Q: A lone histidine sits in a loop at this site, near a pair of beta strands. The target is a right-handed parallel beta-helix repeat-containing protein from Rhizobiaceae, possibly just one domain of it.

Target sequence: MTITENGTVIDGMIINGPLRVMADDVVIKNCEITFNSAWGVDAEGAKNITIQDSDIVGPGYSGDSNSAILGSGNFLRNDISKVQNGITLQGGASTVQGNYIHDLESSGSDPHYDGISVQGGQDGVLIEGNTILARDTSDIIINTDFGPVNDVRVTNN

Starting minibinder: MSEEEAKELVELLNGSNKNFGLALGSSEYGEIENVKIEKLGENEFIVTFSRKSKTKDVKKTYKAKIQKVYVDDELKEIRLSFEEI

A model of the two together, with the target as the first chain:
Amino acid sequence: MTITENGTVIDGMIINGPLRVMADDVVIKNCEITFNSAWGVDAEGAKNITIQDSDIVGPGYSGDSNSAILGSGNFLRNDISKVQNGITLQGGASTVQGNYIHDLESSGSDPHYDGISVQGGQDGVLIEGNTILARDTSDIIINTDFGPVNDVRVTNN
Amino acid sequence: MSEEEAKELVELLNGSNKNFGLALGSSEYGEIENVKIEKLGENEFIVTFSRKSKTKDVKKTYKAKIQKVYVDDELKEIRLSFEEI
């Protein structure tokens, strides 16, 4: 499923992913999204996306790395499970609040699954009030693979 | 710079710090070595280290700004900026 119209609102749907967002100001809310791909919601390059109050369920054990969400925007009160990585932030500004990220799955001795990953090129990230049940790695990782990271705020519950 | 500040920064860079489950890192795996830390001011640091991977030895220099916010002696927030220089 691909979204190409700015301001599209997806509300209360059951979606067999992946969901590719190629538009600005998109709102995804009250959805149930399942996927078996590298990304559940691929919002890379999309501006001002909101994903809220939604269940995003990955494939469970997989031979390939995956993430429920890729991009920048507002990721609010989602239930994310059965993924390698929860929310992967690239560029822009983001608010990541109130998410429940659990059942992160890796079988390796060198775990590369993260609840929230900040990968660089951001200016302004708020990470607040999330519940992340990581097994063998950090709940939140910050790196500069895609540029500098400015003004990241991580707030304790 | 206190020994406690230096230890905490190293722990963040190695992904071993427990505050908020937070790590500062890169996509490359391996423990940091040959760490040099220069404190520029309150909450500001230049950190130089090397990190070995399967295929190369990588030397990195970062400018880091790390600020802790306490309310009633409880750590409530960490604010950071992190830039390779």

How do the two meet?

A: The binder's first strand pairs with the target's Ile140 to Ile142, its fifth runs along Val149 to Asn156, and one of its loops reaches that histidine, His112. Residues numbered up to 85 here are the binder's, and all higher numbers are the target's. Every structure and binding effect is a model's prediction, not an experimental finding.

Q: The first step is E83K. Glu83, on the fifth strand, rests against Pro148. What does reversing its charge do?

A: It scores below the starting design. No reliable pose emerges, and the old contact with an uncharged proline does not explain why.

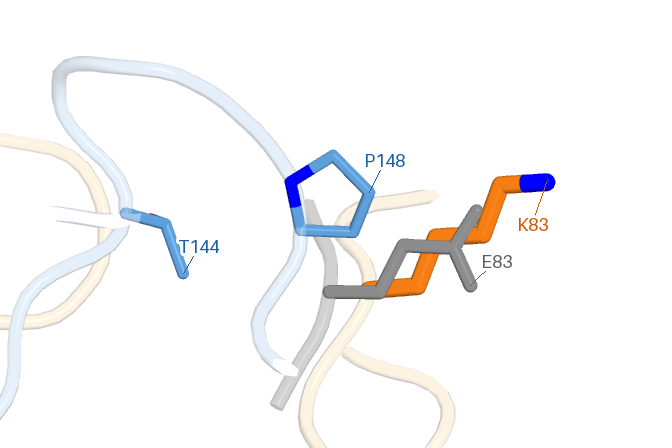
E83K beside Thr144 and Pro148, with the old side chain gray, the new one orange and target residues blue. The close-ups each come from a single predicted structure, whose polar contacts are dashed; the discussion ignores those that don't recur across predictions.

Q: What about L22Y? Leu22, on the first strand, nestles against Ile140 and Ile142.

A: Tyrosine scores below leucine, and the binder's placement becomes uncertain. A rigid, polar-tipped ring probably fits those isoleucines less well than a compact aliphatic chain.

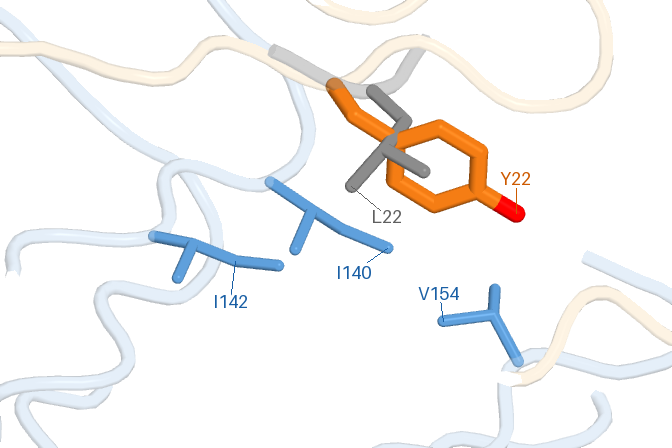
L22Y with the target's Ile140, Ile142 and Val154.

Q: Leu80, on the fifth strand, makes backbone hydrogen bonds with Asp151 and Val152. How does L80Q fare?

A: It scores far below the starting design, with no dependable pose. Glutamine could offer the same backbone bonds, so the likely trouble is a polar amide near the hydrophobic Ile142 and Val152.

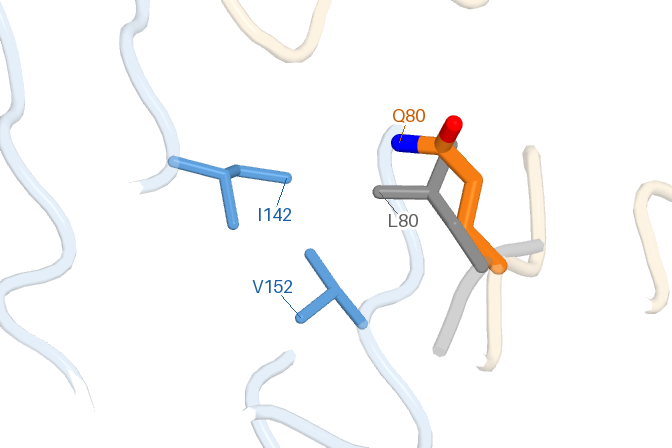
L80Q with the target's Ile142 and Val152.

Q: Further along that strand, Phe82 bonds backbone to backbone with Val149. What happens with F82L?

A: This replacement scores above the starting design and is carried forward. Leu82 keeps the backbone bond and settles against Ile142 and Thr144, suggesting that the smaller chain fits where the ring does not. Elsewhere, Phe20 gains contact with Thr155 and Ser27 with His112, while Tyr62 leaves Thr144.

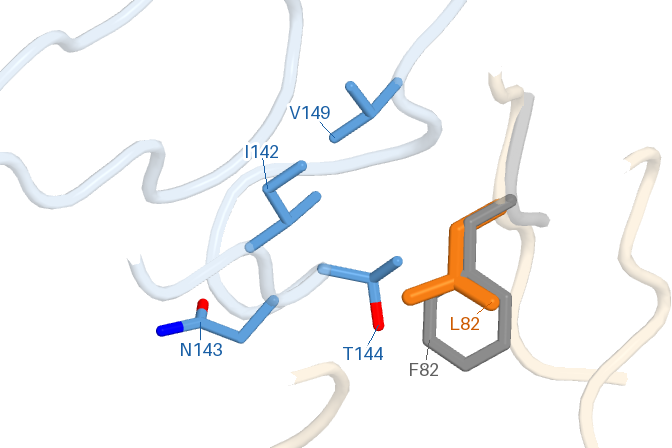
F82L among the target's Ile142, Asn143, Thr144 and Val149.

Q: Ser26, in a loop, only grazes Ile141. And S26M?

A: The design scores below the running best. Methionine merely skims Ile141, Ile142 and Asn143, and Ser27 stops resting against His112. The longer hydrophobic chain seems to find no pocket.

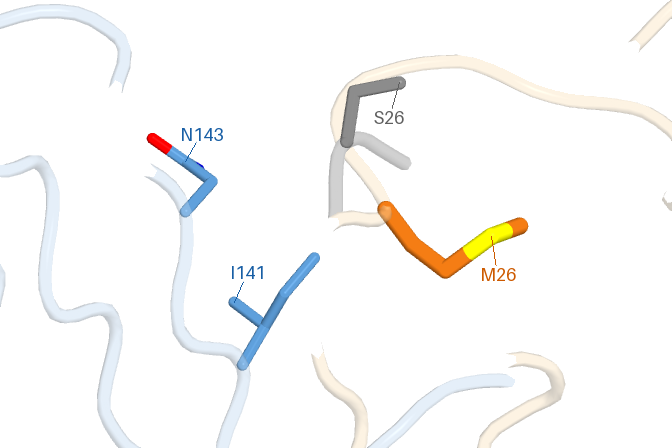
S26M near the target's Ile141 and Asn143.

Q: What does L22P do to the leucine lying against Ile140 and Ile142?

A: Proline scores far below it, and the model cannot place the binder with confidence. Proline lacks a backbone NH and restricts the chain's shape, so it probably distorts the pairing strand as well as giving up leucine's hydrophobic reach.

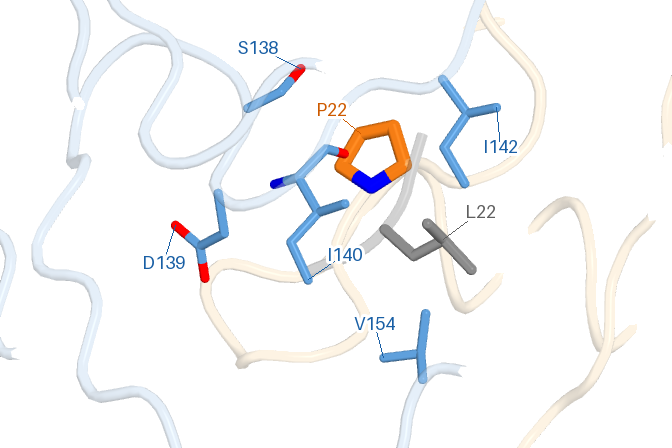
L22P with the target's Ser138, Asp139, Ile140, Ile142 and Val154.

Q: Next is E28H, at a loop glutamate that just brushes His112.

A: It scores about level with the running best and is not kept. His28 makes no lasting target contact, and Ser27 again slips off His112. Neither side chain appears to contribute much.

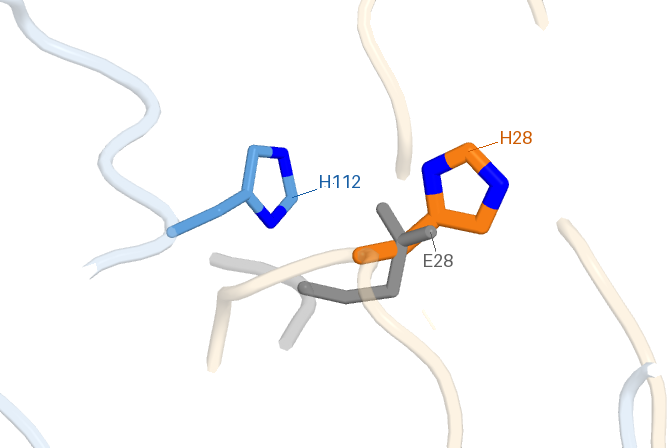
E28H near the target's His112.

Q: Ala23, on the first strand, forms backbone hydrogen bonds with Ile140 and Ile142. What comes of A23F?

A: Phenylalanine scores above alanine and joins Leu82 in the running best. Both bonds remain, and the ring lies against Ser138 and Ile141, plausibly covering surface that a methyl group cannot reach. Asn19 gains a backbone bond with Asn157, and Tyr62 returns to Thr144. In exchange, Gly21 loses its bond to Asp139, and Leu24 and Ser27 lose their packing against Ile142 and His112, respectively.

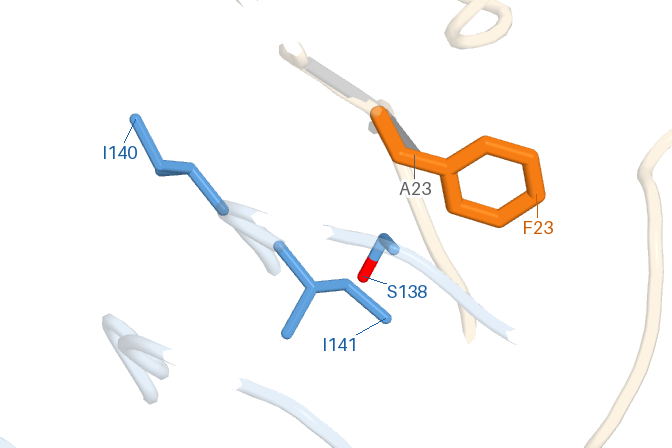
A23F with the target's Ser138, Ile140 and Ile141.

Q: Lys52, on the third strand, has no persistent contact with the target. How does K52I compare?

A: The result scores above the running best, so Ile52 stays. It makes no steady target contact either, but Leu24 and Leu82 now press against Ile142 and Leu80 against Val152, while Leu80 and Ser81 lose their hydrogen bonds to Asp151. Isoleucine favors strands and may steady the binder's sheet, though the contacts do not establish a cause.

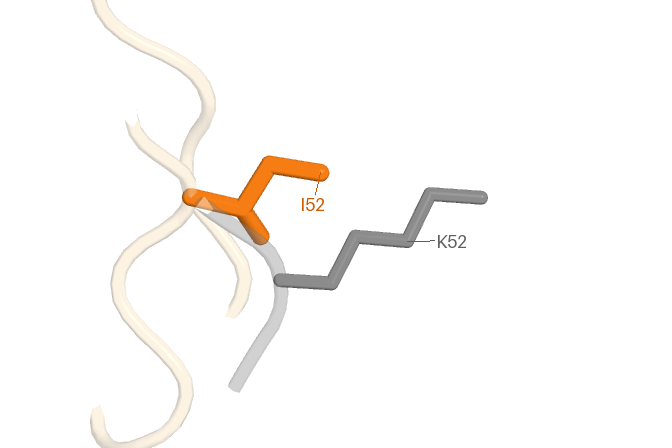
K52I, with the old binder laid onto the new pose and no target residue close enough to draw.

Q: Ser26 now lightly brushes Ile141 and Asn143. What about S26N?

A: The two score much the same, and serine remains. Asn26 makes only glancing contact with Asn143 and Asp145. This loop position seems to accept a small polar residue more readily than methionine.

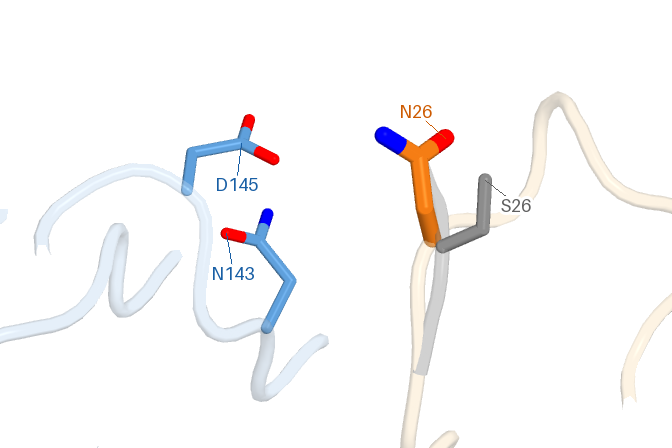
S26N near the target's Asn143 and Asp145.

Q: Lys76, on the fifth strand, pairs its backbone with Asn156. Does K76V matter?

A: It scores on a par with the running best and is left out. Valine makes the same backbone bond, which suggests that the side chain matters little here.

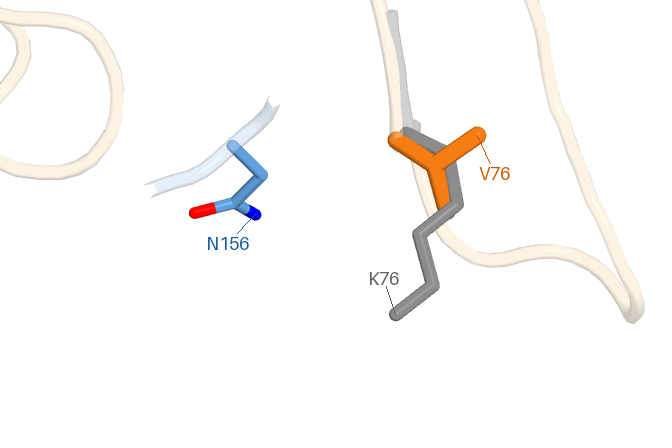
K76V beside the target's Asn156.

Q: In its loop, Tyr29 leans on His112 and hydrogen-bonds to Asp114. What is the effect of Y29R?

A: Arginine scores far below tyrosine. It forms a salt bridge with Asp114 but gives up His112. Although the Asp151 bonds and Glu83's contact with Pro148 return, Lys60 loses a salt bridge with Asp145, Leu82 leaves Ile142 and Asn19 leaves Asn156. The new charge pair apparently cannot replace a ring against the histidine.

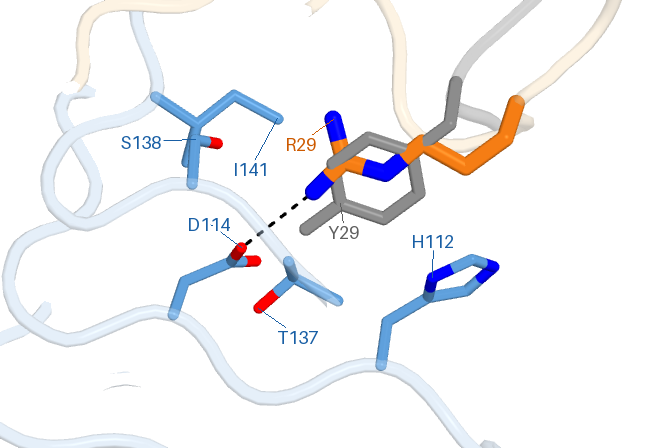
Y29R with the target's His112, Asp114, Thr137, Ser138 and Ile141.

Q: Another loop residue, Phe20, lies across Val154, Thr155 and Asn156. How does F20K turn out?

A: That design scores below the running best. Lys20 only skims Asp139, and both Asn19 and Leu75 lose contacts with Asn156. Losing the ring probably uncovers this end of the target's strand, with little in return from the lysine's charge.

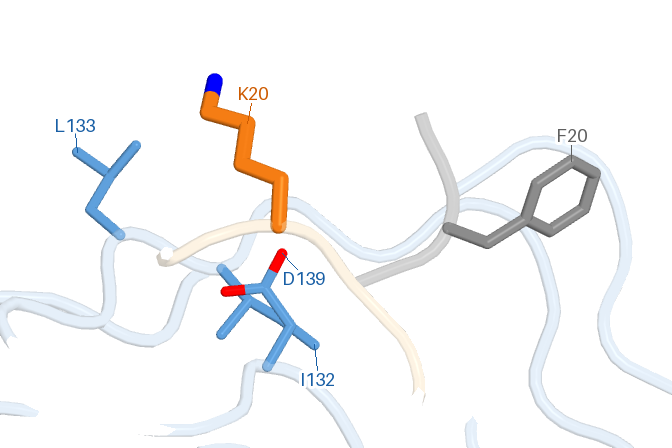
F20K near the target's Ile132, Leu133 and Asp139, with the old binder laid onto the new pose.

Q: Leu22 still sits against Ile140 and Ile142. What does L22F give?

A: Phenylalanine scores below leucine. It touches Ile140 and Val154 but no longer Ile142. Since both aromatic replacements fall short, shape is a likelier explanation than tyrosine's hydroxyl alone.

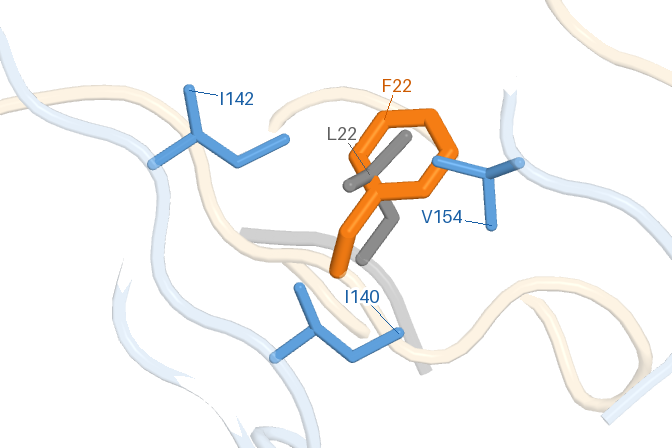
L22F with the target's Ile140, Ile142 and Val154.

Q: Gly25, in the loop after the first strand, makes a backbone hydrogen bond with Ile142. And G25F?

A: This one scores far below the running best. The bond disappears, and the ring hardly reaches Ile142. The Asp151 bonds reappear, but Leu24 leaves Ile142, Asn19 leaves Asn156 and the Lys60 salt bridge breaks. Glycine probably allows a close approach or a backbone bend that phenylalanine cannot manage.

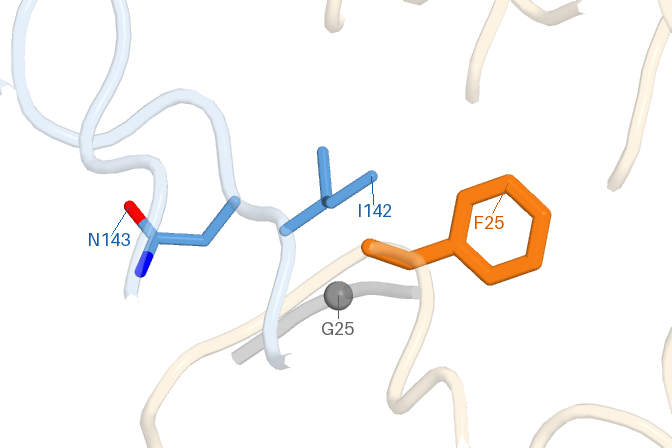
G25F beside the target's Ile142 and Asn143.

Q: Arg79, on the fifth strand, lies against Arg153, bringing two positive charges together. What happens with R79K?

A: Lysine scores about even with arginine and is not adopted. It still rests against Arg153, though the charges are no longer so close. Any relief from repulsion seems too small to show.

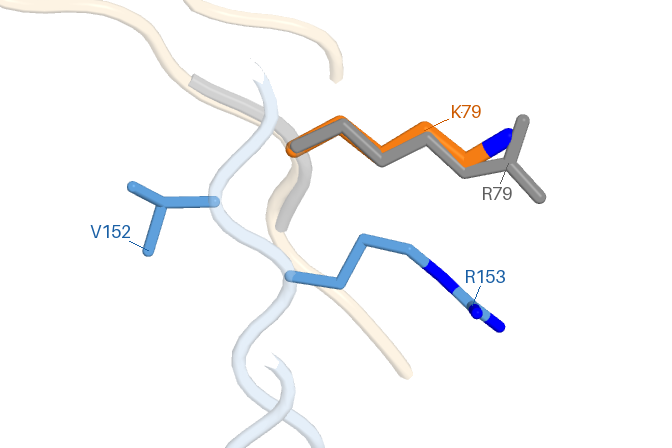
R79K with the target's Val152 and Arg153.

Q: Leu82 touches Ile142 and Thr144 and bonds to the backbone of Val149. How does L82M do?

A: It scores neither clearly above nor below the running best, so leucine is retained. Methionine preserves those contacts and adds Asn143. Both nonaromatic hydrophobic chains seem to suit this spot better than the original ring.

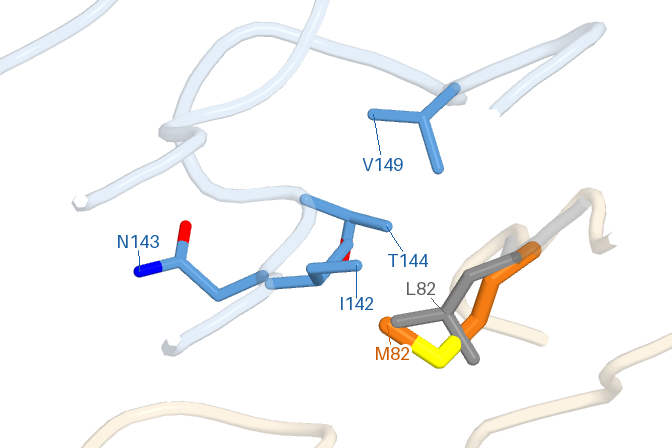
L82M among the target's Ile142, Asn143, Thr144 and Val149.

Q: Glu74, on the fifth strand, makes only faint contact with Asn156. What about E74L?

A: The design scores much as before, and the replacement is dropped. Leu74 has no stable target contact, so the position probably lies outside the working interface.

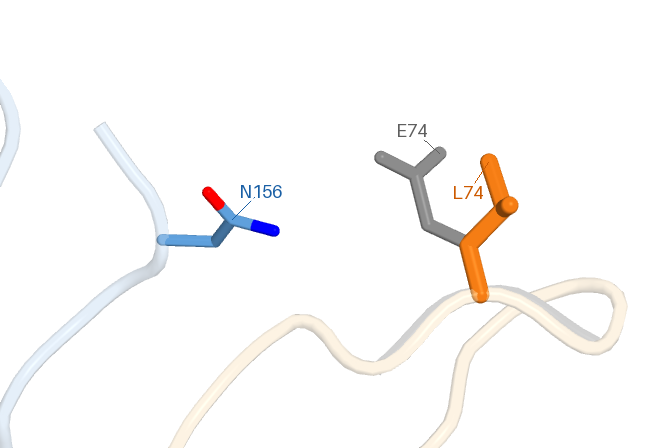
E74L near the target's Asn156.

Q: Which design is best overall?

A: The one carrying A23F/K52I/F82L, which scores far above the start and has a confidently predicted interface.

Final sequence: MSEEEAKELVELLNGSNKNFGLFLGSSEYGEIENVKIEKLGENEFIVTFSRISKTKDVKKTYKAKIQKVYVDDELKEIRLSLEEI

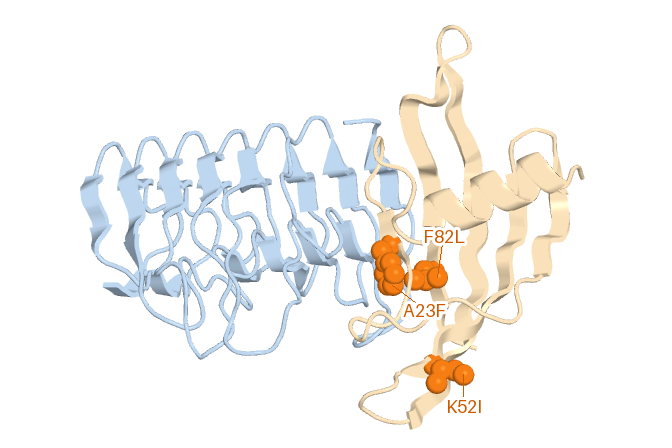
The whole final complex, with the target pale blue, the binder pale orange and side chains that differ from the start as orange spheres.

Q: What does this target want from a binder?

A: The predictions favor two stretches of backbone pairing: binder residues 21, 23 and 25 with Ile140 and Ile142, and residues 76, 78, 80 and 82 with Asn156, Val154, Val152 and Val149. Around Ile142 they favor aliphatic side chains, with leucine at 22 and 80 and leucine or methionine at 82.

Rings are favored at the flanks: Phe20 across Val154 to Asn156, Phe23 over Ser138 and Ile141, and Tyr29 against His112 with a hydrogen bond to Asp114. Glycine suits position 25, and a small polar residue suits 26. Ile52 appears to help indirectly. Salt bridges from Lys60 to Asp145 and Glu77 to Arg153 are modelled but untested by replacement, while positions 28, 74, 76 and 79 tolerate the changes tried.

For predicted binding, avoid rings at 22, 25 and 82, proline at 22, methionine at 26, glutamine at 80, lysine at 83, and trading the rings at 20 or 29 for positive charges.